Q: The target is a DUF427 domain-containing protein from Arthrobacter.

Target sequence: MPKAVWNNQVIAESATTVLVEGNHYFPKDSVKEEFFRPSPTQTTCPWKGQAHYVTLEADGKQSVDAGWFYPQPKDAAQNIKDHYAFWRDVVVTD

Starting nanobody, numbered sequentially along its chain: QVQLVESGGALVQPGGSLRLSCAASGFTLSDSIMRWYRQAPGKEREWVAGMMSIGDLTSYEDSVKGRFTISRDDARNTVYLQMNSLKPEDTAVYYCNVYRGRNYWGQGTQVTVSS

Co-folded model of the target and the binder:
Amino acid sequence: MPKAVWNNQVIAESATTVLVEGNHYFPKDSVKEEFFRPSPTQTTCPWKGQAHYVTLEADGKQSVDAGWFYPQPKDAAQNIKDHYAFWRDVVVTD
Amino acid sequence: QVQLVESGGALVQPGGSLRLSCAASGFTLSDSIMRWYRQAPGKEREWVAGMMSIGDLTSYEDSVKGRFTISRDDARNTVYLQMNSLKPEDTAVYYCNVYRGRNYWGQGTQVTVSS
């Protein structure tokens, strides 16, 4: 079962992730949003659309822009709408 | 199938520079998030730098920002870590990493910064 671990804690875990370009996209209801903080960072993918980012925070530690999601994906990426993927110091395992 | 091989580690003086290489096989770099980690003696492995699959977004651990640069050469299927202004606290074994159904790690390359 795919899971995302940060700061020695499981921050997302789901059997129903969508795997796109080697990244697990976790359903919104499978992430622990208490670790999320807003971020103004956005990037644009030519076929997925505009990615929005979240910062992880816990126990006085931060990981800036460690998660991303597509709230309004383009047609080819509707299957990951409001799903979260992680990078930086987040370890994703299956 | 998936393999990562790091190289380029050496003994250098403080203030020196090194370029590490991670030769990848069994997958295409341009579709993957590539990461560098390091592990100093007696310490936990820590994330150092990452590069998003689209190639224009990079991110760095605070202590290496401005000194280290991650890059890739898609034609050679190789990821680099350019390390400038090296300090003794940069001494560690450096690993590259990719997730493709599981985590893959190289065997690591030793960087030692000492006068």

A: All structures and binding outcomes here are predictions, with no measurements behind them.

Q: Does the nanobody swap Y99W make binding more or less avid?

A: Less avid, by prediction, so the start remains the parent. In CDR3, Y99 hydrogen-bonds to target H24 and packs against H24 and V92. The variant cannot be placed reliably; tryptophan may be too bulky here.

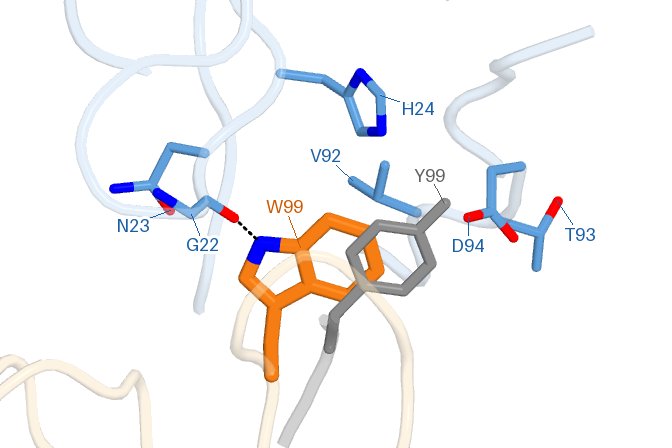
Y99W, with the old side chain gray, the new one orange, and target residues including H24 and V92 blue. Dashes in these pictures mark polar contacts in a single prediction; the discussion ignores those that don't recur across predictions.

Q: True or false: M52I would outperform the parent.

A: True, by a large predicted margin, and it becomes the parent. This CDR2 position keeps its contacts with target W68 and W87. Elsewhere, binder I54 gains target W68 as I33 loses it, G101 gains a backbone hydrogen bond with target G22, and Y99 leaves target H24. The stiffer, branched isoleucine may reseat the loops.

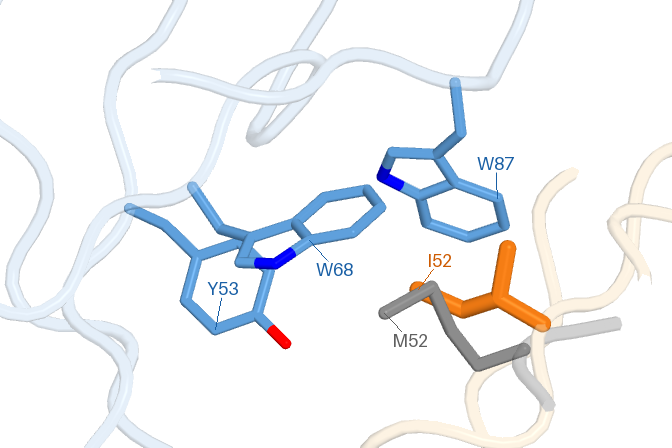
M52I beside target Y53, W68 and W87.

Q: Does I33Y/R35W bring stronger binding?

A: No, predicted binding weakens sharply. In CDR1, I33 rests on target W87, while R35 hydrogen-bonds to the backbone of target R88 and V90. No dependable pose emerges with the two aromatics, which may crowd the site and forfeit those bonds.

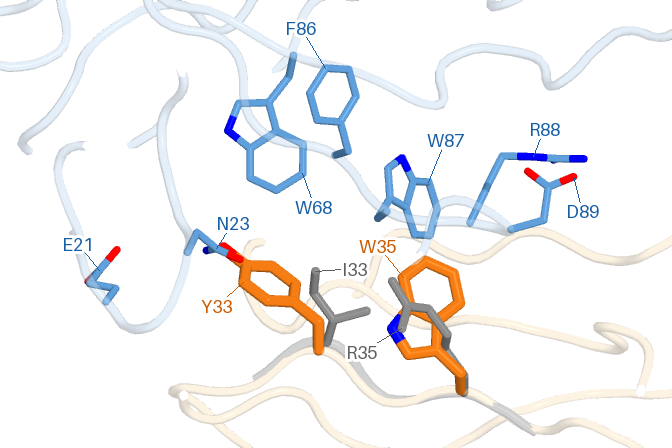
I33Y/R35W laid onto the parent's pose, near target W87 and R88.

Q: How does T58I/Y99F alter the interaction?

A: The modelled interaction is greatly enhanced, and both swaps carry forward. Position 58 in CDR2 only grazes target W87 either way. F99 keeps target V92 and adds packing on H24, suggesting the ring sits better without its hydroxyl, though neither swap is tested alone.

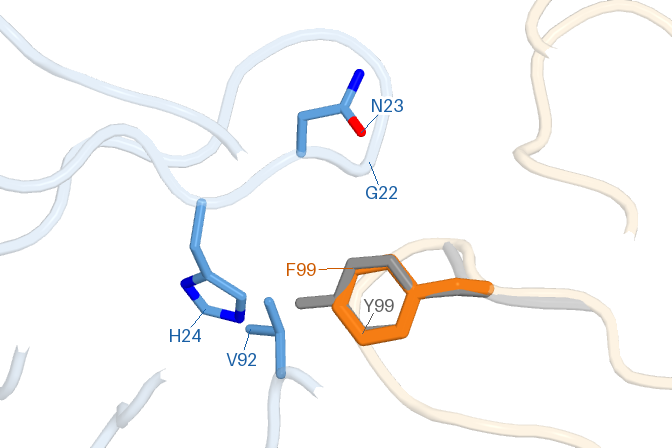
Y99F beside target H24 and V92.

Q: Does R35F/I52L improve recognition of the target?

A: No, predicted recognition is far worse, with no trustworthy pose. Phenylalanine cannot donate R35's hydrogen bonds, and leucine reshapes the side chain lying against target W68 and W87. Either could be responsible.

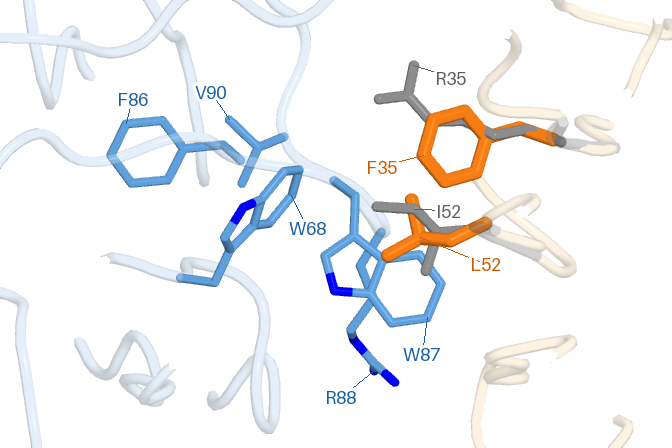
R35F/I52L laid onto the parent's pose, near target W68, W87, R88 and V90.

Q: Does I33L/F99Y give the target a stronger partner?

A: No, a much weaker one is predicted. L33 still packs on target W87, but Y99 loses target H24 and retains only V92. That points tentatively to the restored hydroxyl.

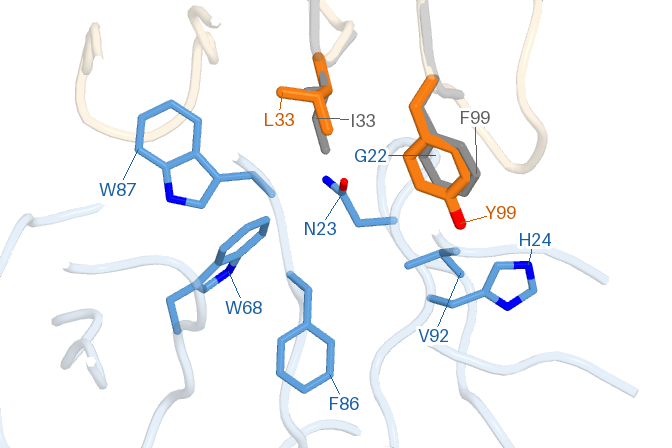
I33L/F99Y with target H24, W87 and V92.

Q: Does D31L/R35N bind more or less avidly than the parent?

A: Far less avidly, as computed. Position 31 in CDR1 just brushes target E21 before and after. N35 scarcely reaches target R88, so asparagine is probably too short to replace arginine's bonds to the target backbone.

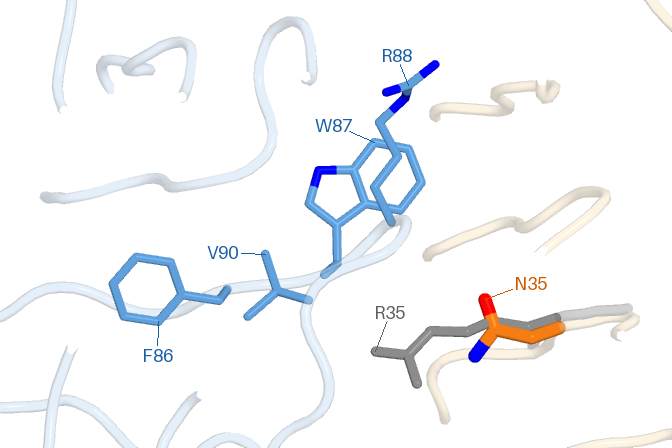
R35N near target R88 and V90.

Q: True or false: L57V/N103D would outperform the parent.

A: False, it is expected to fall far short. L57 in CDR2 packs against target T43, Y53 and W87, and N103 in CDR3 hydrogen-bonds to the backbone of target V92. Valine has less reach and aspartate lacks the amide donor, but without a reliable pose these explanations remain guesses.

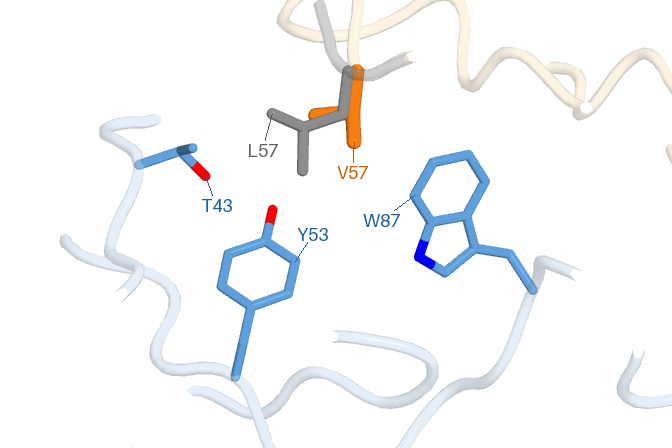
L57V laid onto the parent's pose, beside target T43, Y53 and W87.

Q: Does R35I/R102K strengthen binding?

A: No, predicted binding drops steeply, and the placement is uncertain. R102 in CDR3 hardly meets target D94, and lysine preserves its charge, so losing R35's hydrogen bonds is the likelier cause.

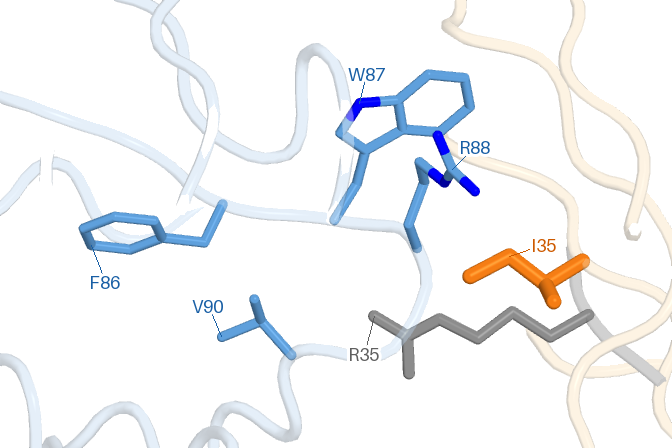
R35I near target F86, W87, R88 and V90.

Q: What does S59E/R100S do to the interaction?

A: The computed interaction is greatly diminished. S59 in CDR2 packs on target W87 and R88 and hydrogen-bonds to R88. Glutamate keeps the packing and forms a salt bridge with R88, but sits near the negative target D65. Position 100 in CDR3 still only skims target G22, and binder I54 gains target Y70. Repulsion may outweigh the gains, although R100S could contribute.

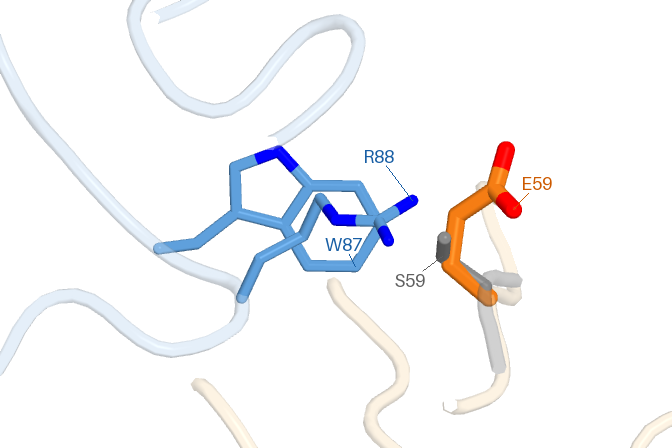
S59E beside target W87 and R88.

Q: Does I52F/F99L confer better recognition?

A: No, predicted recognition is about the same, so the parent stays. F52 adds target Y53 to W68 and W87, while L99 loses target H24. Binder I33 gains target W68, I54 trades W68 for target C45, and R100 hydrogen-bonds to the backbone of target E21. Gains and losses may cancel.

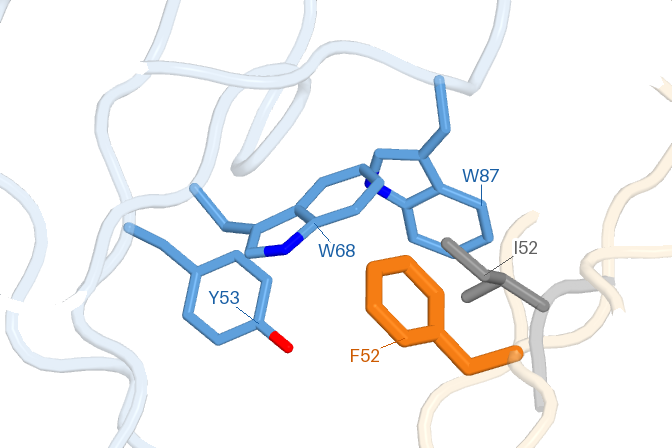
I52F among target Y53, W68 and W87.

Q: Does L57W/I58K make a stronger partner?

A: No, a far weaker one in the predictions. W57 keeps target T43 and W87 but exchanges Y53 for T41, while K58 stays at the fringe of W87. Losing Y53 may matter, as may the added charge.

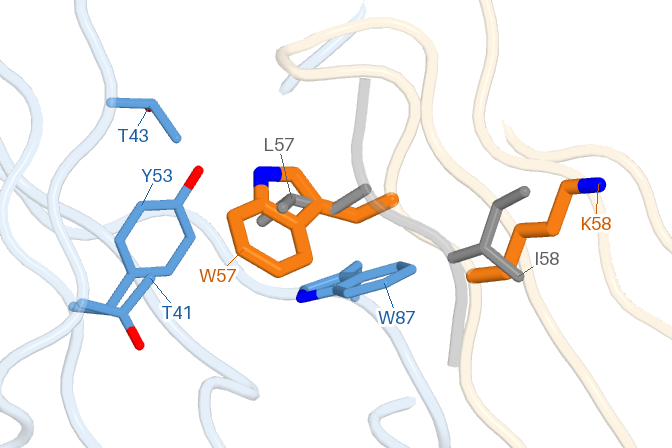
L57W/I58K with target T41, T43, Y53 and W87.

Q: Is binding more or less avid with L57K?

A: About equally avid, by prediction, and the swap is not kept. Lysine loses target T43 but still lies against Y53 and W87, and forms a salt bridge with target D65. Its long hydrocarbon stem apparently stands in for leucine.

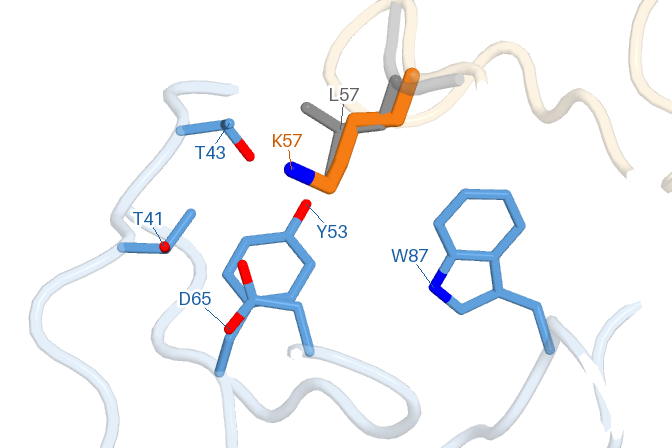
L57K with target Y53, D65 and W87.

Q: True or false: G101Y would outperform the parent.

A: False, the two are predicted to tie, and glycine stays. In CDR3, G101 uses its backbone to hydrogen-bond with target G22 and H24. Tyrosine keeps the G22 bond, loses the H24 bond and packs on target L19 and G22, seemingly an even trade.

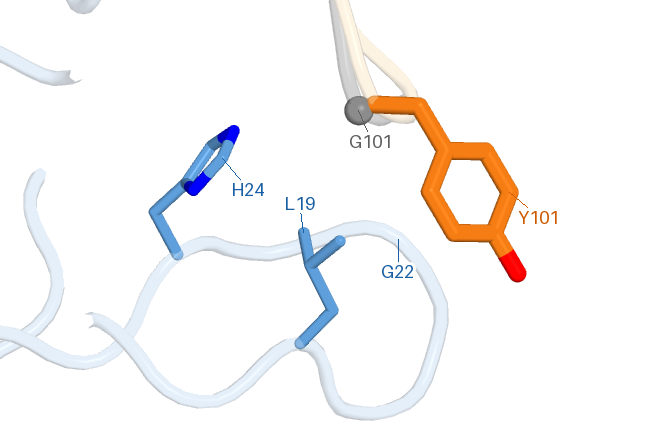
G101Y beside target L19, G22 and H24.

Q: Does G50S/I54F bring stronger binding?

A: No, predicted binding is much weaker. Both positions lie in CDR2, where G50 makes only glancing contact with target W87 and I54 rests against target W68. The larger replacements may crowd these tryptophans, but the variant's pose is too uncertain to tell.

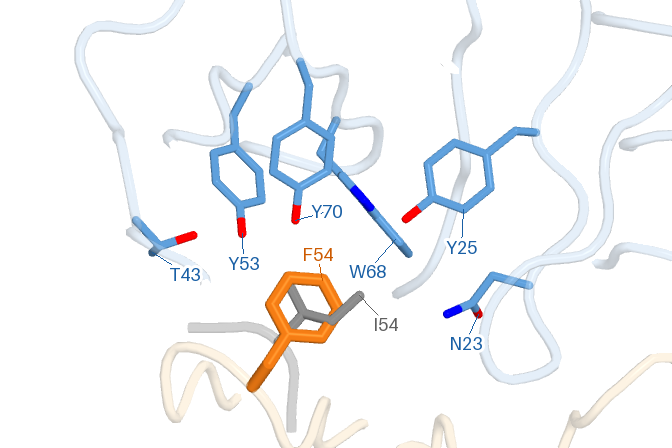
I54F near target Y53, W68 and Y70.

Q: How does G101Q/N103R change the interaction?

A: The modelled interaction is sharply diminished, with no convincing pose. The parent's residues hydrogen-bond to target G22, H24 and V92. Since position 101 tolerates tyrosine, suspicion leans toward the long, charged arginine at 103.

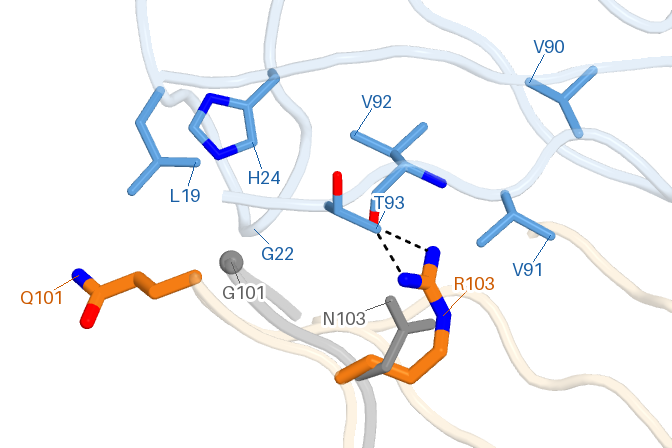
G101Q/N103R near target G22, H24 and V92.

Q: Does I33L/R100N improve recognition?

A: Yes, predicted recognition improves, and this variant becomes the parent. Leucine lies on target W87 as isoleucine does, and N100 lightly brushes target E21 as well as G22. These small changes do not explain the gain. The step does suggest that L33 is acceptable, making tyrosine the likelier problem in I33L/F99Y.

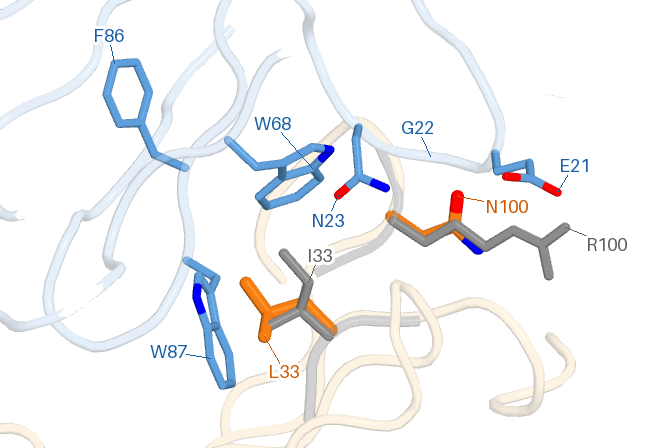
I33L/R100N with target E21, G22 and W87.

Q: Does S59T/G101Y give the target a stronger partner?

A: No, a far weaker one is expected, and it cannot be positioned with confidence. In the parent, S59 nestles against target W87 and R88, and G101 bonds to target G22 and H24. G101Y alone ties with the previous parent, so threonine's extra methyl may fit poorly, though tyrosine could behave differently next to N100.

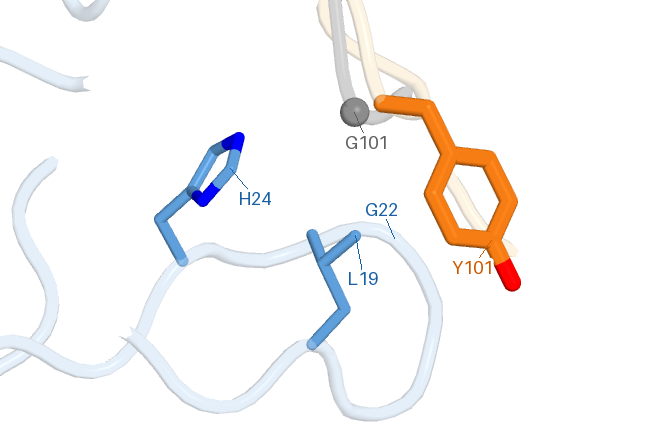
G101Y near target L19, G22 and H24.

Q: Which design comes out best overall?

A: The one carrying I33L/M52I/T58I/Y99F/R100N, which is predicted to bind far better than the start and has a confidently modelled interface.

Final nanobody: QVQLVESGGALVQPGGSLRLSCAASGFTLSDSLMRWYRQAPGKEREWVAGMISIGDLISYEDSVKGRFTISRDDARNTVYLQMNSLKPEDTAVYYCNVFNGRNYWGQGTQVTVSS

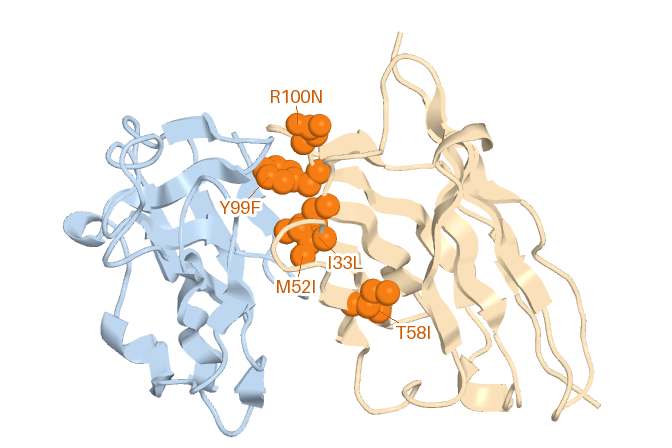
The final complex, with the target pale blue, the nanobody pale orange, and side chains that differ from the start as orange spheres.

Q: What does this target want from a binder?

A: The predictions favor hydrophobic cover for its aromatic patch. Binder L33, I52 and L57 meet target W87, I52 and I54 meet target W68, and L57 also reaches target Y53. Isoleucine beats methionine at 52, and lysine can serve at 57. At 99, the best designs set phenylalanine against target H24 and V92.

They also favor keeping the surrounding hydrogen bonds: arginine at 35 to the backbone of target R88 and V90, a small serine at 59 to target R88, the backbone at 101 to target G22, and asparagine at 103 to the backbone of target V92. Framework W47 adds packing on target R88 and D89.

The most consistent warning is against replacing R35, since every variant without it is predicted to bind far worse. Tryptophan at 99 is also disfavored. Tyrosine at 99, phenylalanine at 54, valine or tryptophan at 57, larger residues at 59 and charges at 103 all look risky, though these swaps, like those at 35, come only in pairs, so the blame is uncertain.